This site on the inhibitor I9 domain-containing protein of Fusarium oxysporum posed a mixed chemical problem. Its strands displayed greasy phenylalanine and leucine side chains, while arginines, amides and exposed backbone lay beside them and in the surrounding loops. A binder had to cover the nonpolar surface and still find partners for the polar groups it shielded from water. All structures and outcomes here came from a computational model and, though plausible, have not been checked by experiment.

The target sequence: MDATKQIHLIAEGNNRPSSRQNLCVFIRLKAGAPARAHSSYAIRTLIQEKLSAVSNKIRQVFQARSGWAVLTADSETGDFLVEKQAEWAAELGATTVETNK

The starting design, an 80-residue minibinder: SEINELIVAIVDVKEDGGSASPEERDELTSIRAELADAEDVEEAVRVARRGIRLLSRIAERGSPDAEEALRMLERYVRSR

Structure prediction before any mutation:
Amino acid sequence: MDATKQIHLIAEGNNRPSSRQNLCVFIRLKAGAPARAHSSYAIRTLIQEKLSAVSNKIRQVFQARSGWAVLTADSETGDFLVEKQAEWAAELGATTVETNK
Amino acid sequence: SEINELIVAIVDVKEDGGSASPEERDELTSIRAELADAEDVEEAVRVARRGIRLLSRIAERGSPDAEEALRMLERYVRSR
């Protein structure tokens, strides 16, 4: 990581157009977890029901081999989902909820 | 987080839908999922290169979203 880039990011804080760093939240599931058989709509609906503040902030939910990915409208929503995972993730049987890479 | 940016760009191409054929949309769906599953940079780069080839064809047909996604994937691969 270039130190100049790190300083630049800090200085620019929240003024940048929508940060893409935490837009996608990954829900990792065990093999055989019941949530693997859900529809994308069911996953979205469950999250929105548990966290009404994210209504209209979920752009897409799609399945991956490791579980589900939730694409949010902005990085604040992505961070919020991770922060509040205790309120929704256990119902899905999630082993890990993360916004990485 | 750079992977998240690539996923967003690919989703934008899929949501506009205008220039991608059904077969191309299926491949974009696969690329999106594989980026979400990538466990290391080497895997992500391999997937990104596949995306570059596909998006080049879509962008040639005048898709601004595909042009942007292509540029982002190329930057990702080049920076590695």

The binder met the target mainly through two helices. The first ran past the target's Q21, L23, C24, F26 and L71 and ended with D12 and E15 paired with target R59. The second lay against target F62 and the loop from A64 to S66. Each round was judged against the working design, the best found up to that point.

Round 1 made the changes V8->T and A38->V. Binder V8, in the first helix, had rested against target L23, and A38, in a loop, had only grazed target K101. The result was a better predicted binder and became the working design. T8 kept the L23 contact, and V38 formed a backbone hydrogen bond to K101. Binder S1 and N4 also engaged target N22, and N4 traded a hydrogen bond to the backbone of target Q21 for one to that of L23. Threonine keeps valine's branched shape while adding a hydroxyl, which may suit the border of a polar loop, but the two changes shared the credit.

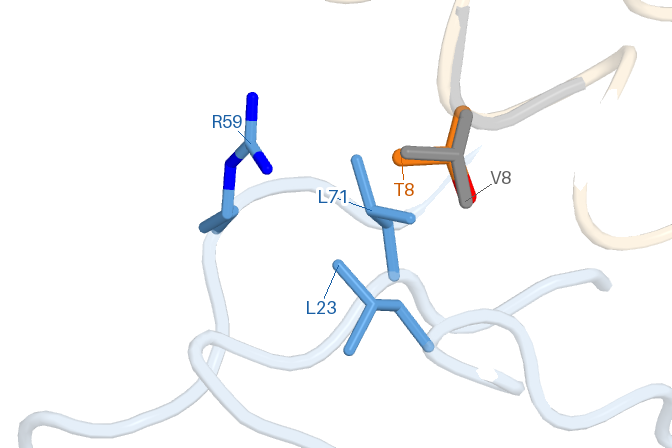
V8->T near target L23, R59 and L71, with the old binder laid onto the new pose; close-ups show the old side chain in gray, the new one in orange and target residues in blue. Dashes in these pictures mark polar contacts in a single prediction; the description keeps to bonds found in a majority of the models.

Round 2 tried T8->D with R71->K. Binder T8 had leaned on target L23, while R71, in the fourth helix, had no lasting contact. This was a far poorer predicted binder, and it was dropped. The model could not place it with confidence. A carboxylate is costly to strip of water beside a leucine, which made D8 the likelier cause, although it was not tested alone.

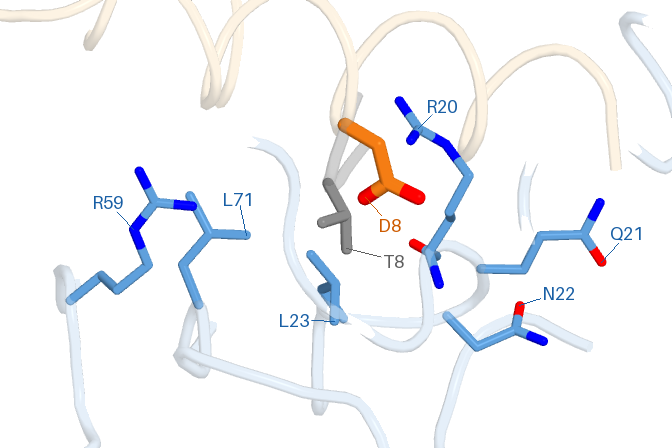
T8->D among target R20, Q21, N22, L23, R59 and L71.

In round 3 the only change was N4->Y. Binder N4, in the first helix, had sat against target N22 and C24 and hydrogen-bonded to the backbone of L23, C24 and T99. Tyrosine gave a much poorer predicted binder, which was not kept. No reliable pose emerged. The large ring probably could neither fit the space nor replace the bonds made by the small amide.

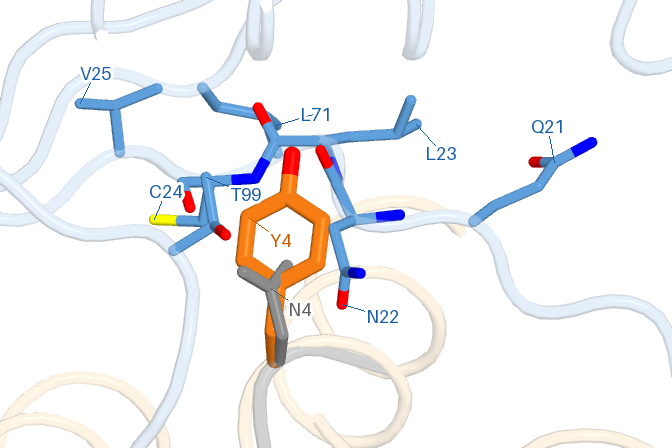
N4->Y near target N22, L23, C24 and T99, with the variant laid onto the earlier design's pose.

Round 4 combined N4->L with E68->S, replacing the same backbone-bonding asparagine and a fourth-helix glutamate that had no regular target partner. A far poorer predicted binder resulted, and the working design stood. The complex again lacked a trustworthy arrangement. Leucine is close to asparagine in size but cannot hydrogen-bond through its side chain, so bulk alone seemed unlikely to be the issue at position 4, with the caveat that position 68 changed too.

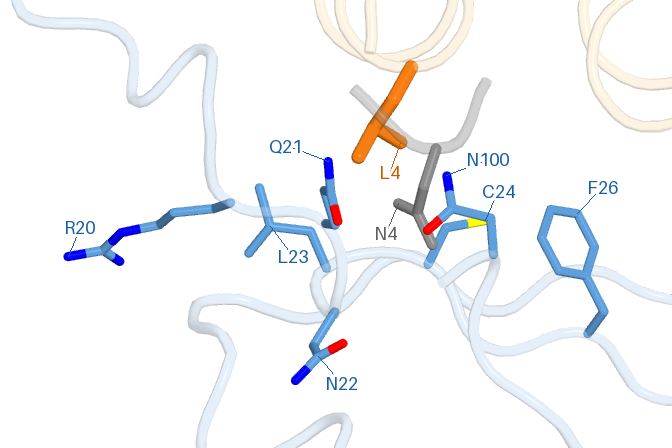
N4->L beside target Q21, N22, L23, C24 and F26.

Round 5 introduced E15->Q. Binder E15 had formed a salt bridge with target R59 and a hydrogen bond to target Q60. The variant was a poorer predicted binder and was set aside. Q15 held only a hydrogen bond to R59. Since glutamine has nearly the shape of glutamate, the loss most likely reflected the missing negative charge opposite the arginine.

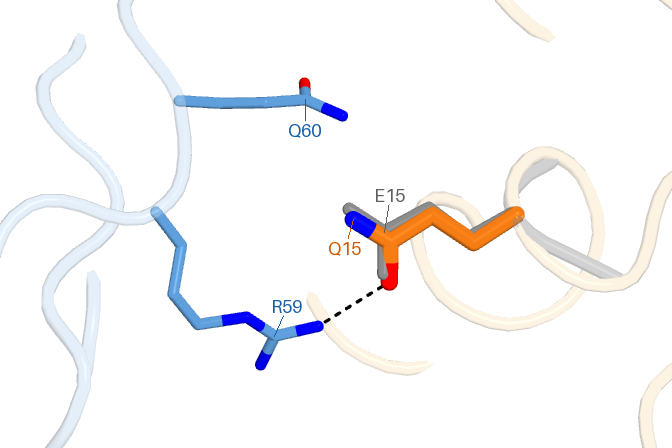
E15->Q with target R59 and Q60, the old binder laid onto the new pose.

Round 6 paired T8->S with R71->H. Binder T8 had touched target L23, and R71 had made no steady contact. Together they made a poorer predicted binder, so neither was retained. S8 still touched L23 and hydrogen-bonded to its backbone, while H71 stayed clear of the target. Binder N4 gained contact with target F26 and I7 with target C24, but V11 lost target Q60. The contacts did not clearly explain the decline, though threonine's extra methyl group may have mattered for packing or for holding the hydroxyl in place.

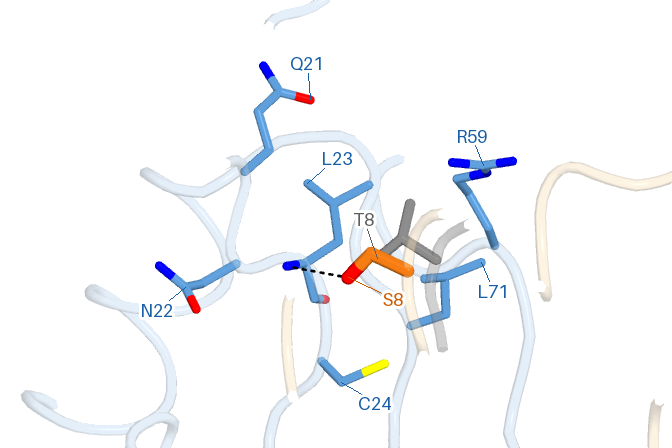
T8->S near target Q21, N22, L23 and L71.

The changes in round 7 were N4->F and E68->R. Binder N4 had bonded to the target backbone around C24, whereas E68 had no consistent contact. The pair produced a much poorer predicted binder and was discarded. Its position on the target was left uncertain. Like tyrosine, phenylalanine presumably crowded the site while leaving those backbone groups unpaired.

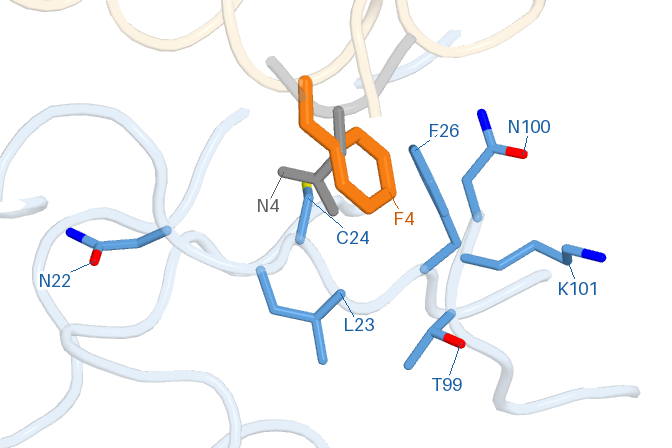
N4->F beside target N22, L23, C24, F26 and T99.

Round 8 tested N4->Q with D65->K. The asparagine had linked the backbone of target L23, C24 and T99, and binder D65, in the fourth helix, had not engaged the target. This too was a far poorer predicted binder and went no further. Yet Q4 kept those hydrogen bonds and added contact with target F26, while K65 found no partner. Binder A36, in the second helix, lost its backbone hydrogen bond to target R28. The longer side chain may have been strained or nudged the binder out of register, but the contacts hardly accounted for so large a drop, and the charge reversal at position 65 could have contributed.

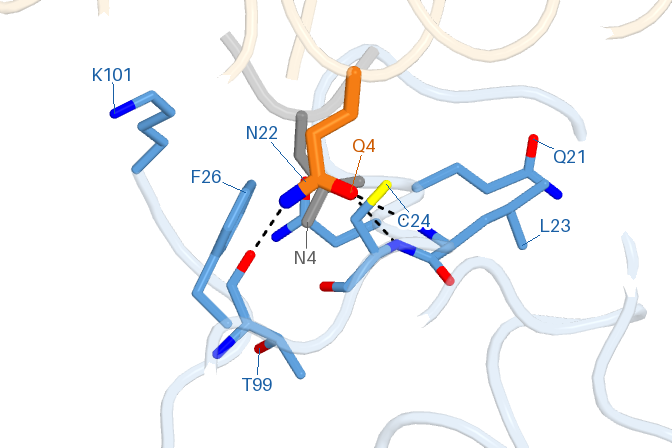
N4->Q among target N22, L23, C24, F26 and T99.

Round 9 brought S30->D in the second helix and E68->R in the fourth. Neither old residue had held a steady contact with the target. The combination was a better predicted binder and took over as the working design. Neither new residue made a steady contact either, so the interface offered no explanation, and an effect within the binder was possible. The result did suggest that phenylalanine, more than R68, had caused the loss in round 7.

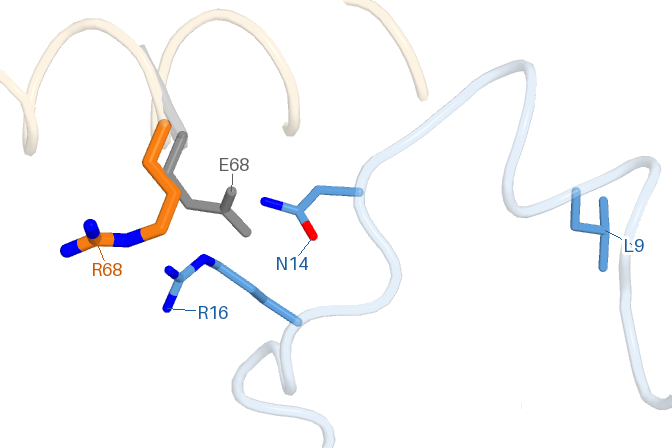
E68->R with target L9, N14 and R16.

Round 10 made the single change V11->A. Binder V11, in the first helix, had lain against target Q60 and L71. Alanine gave a better predicted binder and was carried forward. A11 touched only L71, but the binder's N-terminus gained contacts: S1 met target K101 and hydrogen-bonded to its backbone, and I3 formed a backbone-to-backbone bond with the same residue. The smaller side chain may have let the helix settle more favorably against the strands, and alanine also supports a helix better than valine does.

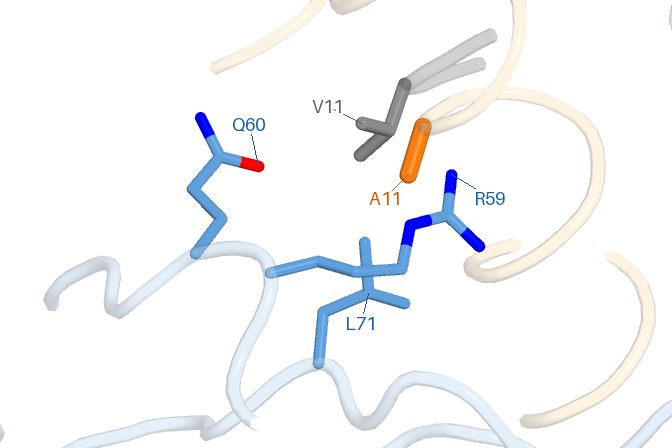
V11->A facing target R59, Q60 and L71.

Round 11 joined D16->E to A33->G. Binder D16, in the first helix, had no lasting contact, and A33, in the second, had nestled against target A64. The outcome was a far poorer predicted binder, leaving the working design as it was. E16 found no partner, and G33 only brushed target F62, Q63 and A64. In the first helix, T8 reached target L71 and A11 bonded to target Q60, but I3, N4 and T8 lost their links to target K101, F26 and Q21, respectively. Glycine removes a packing methyl and loosens a helix, which might have shifted the binder, though the part played by E16 was unknown.

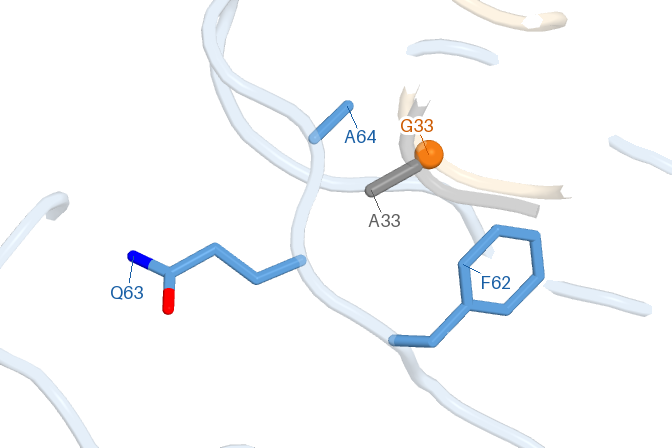
A33->G beside target F62, Q63 and A64.

Round 12 tried S21->T and M72->I. Binder S21, in a loop, had no steady contact, and M72, in the fourth helix, had just skimmed target R20. The variant was neither a better nor a poorer predicted binder to any clear degree, and it was not adopted. Neither new residue engaged the target. Binder T8 lost its hydrogen bond to the backbone of target Q21, and E15 its packing against target R59, apparently at little cost. Both changed positions seemed peripheral.

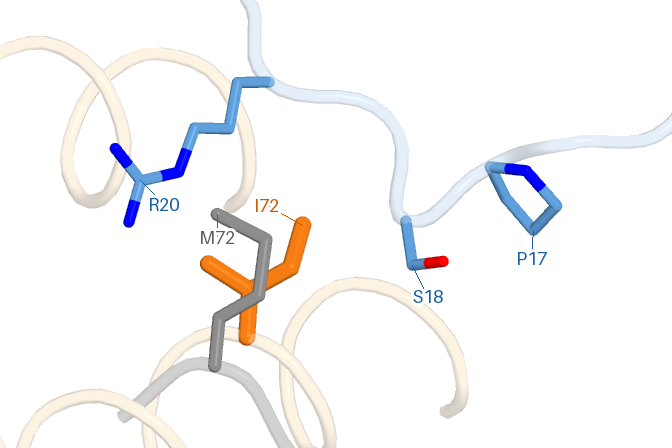
M72->I near target P17, S18 and R20.

Round 13 examined N4->D alone. In the working design, binder N4 had fitted against target N22, C24 and F26 while bonding to the backbone of L23, C24 and T99. Aspartate made a far poorer predicted binder and was rejected. The model found no dependable pose. Aspartate matches asparagine in shape but carries a charge and cannot donate a hydrogen bond. Taken with the other replacements, this suggested that the site needed a neutral donor and acceptor at just asparagine's reach.

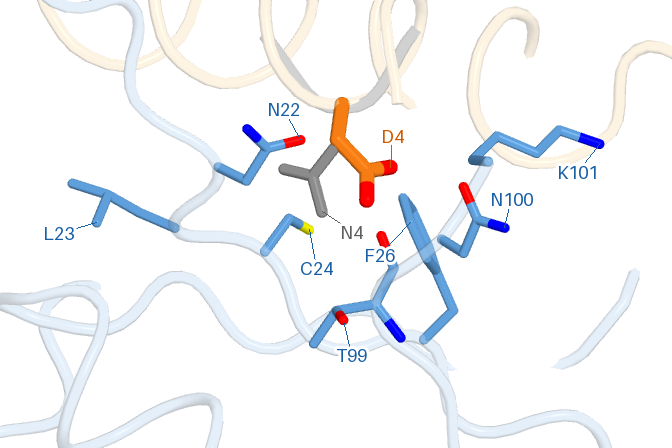
N4->D near target L23, C24, F26 and T99, with the variant laid onto the earlier design's pose.

In round 14, A33->G was accompanied by E74->Q. Binder A33 had contacted target A64, while E74, in the fourth helix, had no stable partner. The design was a poorer predicted binder and was not kept. G33 again made only glancing contact with target F62 to A64, and Q74 made no steady contact. Binder T8 and A11 gained the same contacts as in round 11, while S1 and I3 lost bonds to target K101. This recurring shift pointed to the glycine.

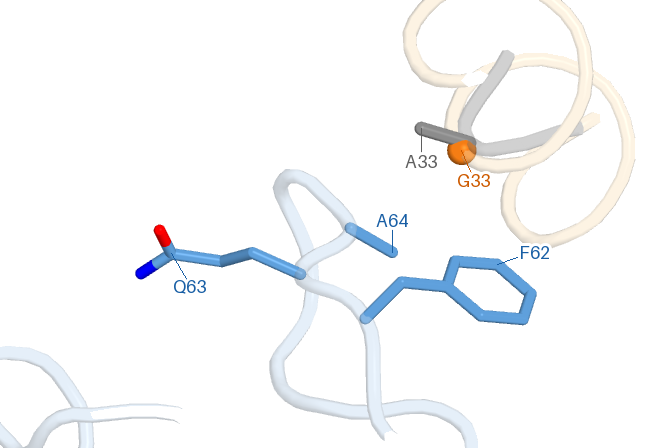
A33->G against target F62, Q63 and A64.

Round 15 coupled D26->R with A33->G. Binder D26, in the second helix, had not engaged the target, and A33 had rested on target A64. Once more a poorer predicted binder came out, and the working design remained. R26 gained no partner, and G33 scarcely reached the target. The gains at binder T8 and A11 returned, while S1 lost its packing with target N100 and K101, and I3 its bond to K101. Seeing this with a different companion change strengthened the inference that A33 helped to seat the binder.

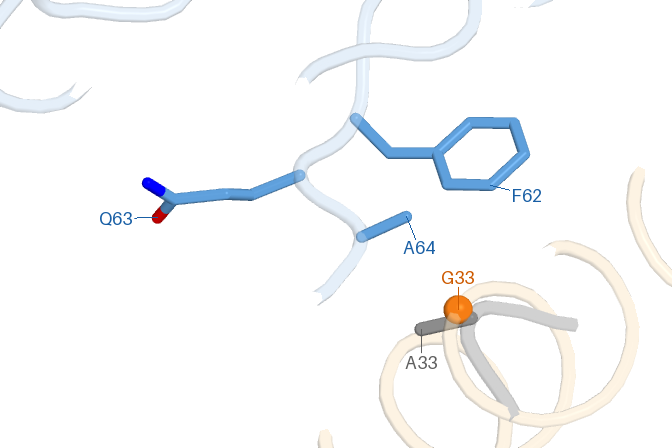
A33->G shown with target F62, Q63 and A64.

Round 16 combined A33->G with A36->R. Binder A33 had touched target A64, and A36 had lain against target F26 with a backbone hydrogen bond to target R28. The pair was a much poorer predicted binder and was dropped. It could not be docked convincingly. Besides the likely cost of glycine, a long cationic side chain probably fitted badly in an alanine-sized space next to R28, although the two effects were not separated.

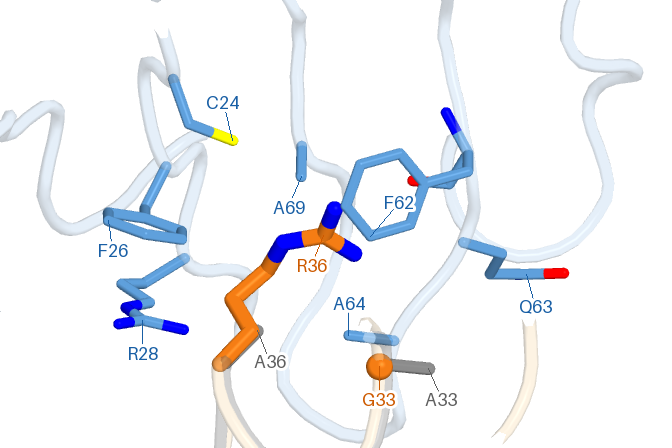
A36->R and A33->G near target F26, R28, F62 and A64, with the variant laid onto the earlier design's pose.

The best design overall was that of round 10, carrying V8->T, V11->A, S30->D, A38->V and E68->R. It was a far better predicted binder than the start, with a confidently modelled interface.

Its sequence: SEINELITAIADVKEDGGSASPEERDELTDIRAELADVEDVEEAVRVARRGIRLLSRIAERGSPDAERALRMLERYVRSR

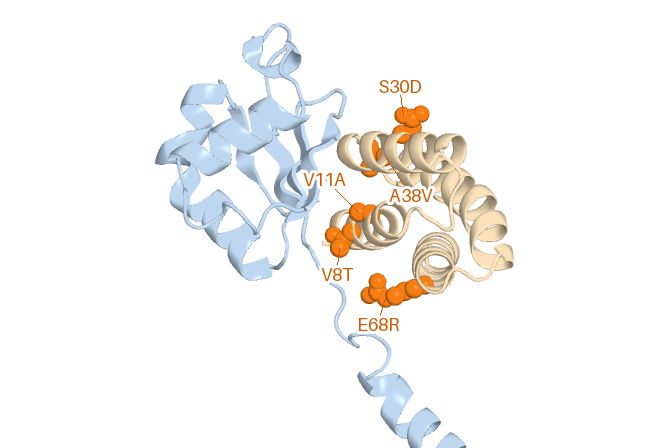
The whole final complex, with the target in pale blue, the binder in pale orange and side chains that differ from the start as orange spheres.

For this target, the predictions favored asparagine at binder position 4, bonded to the backbone of target L23, C24 and T99. Every variant with an aromatic, aliphatic, longer or acidic residue there fared far worse. They favored threonine at position 8, which in the final design both touched target L23 and bonded to the backbone of Q21 and L23, over the serine and aspartate variants. Alanine suited position 11 opposite target L71, and negative charge suited position 15 opposite target R59. Alanines at 33 and 36 appeared worth keeping, with glycine at the former and arginine at the latter best avoided, though neither was tested alone.

Other binder residues supported the modelled interface without being varied: I7 covered target C24, F26 and F62, E5 and D12 paired with target R20 and R59, R32 met target Q60 and F62, and D37 bridged target R28 and the loop at R65 and S66. Binder S1, I3 and the introduced V38 held target K101. Binder R68 and R75 lay near the like charges of target R16 and R20, so the gain in round 9 was no argument for adding more positive charge. Overall, the predictions favored compact side chains against the strands, closely fitted neutral polar groups against exposed backbone, and acidic residues facing the arginines.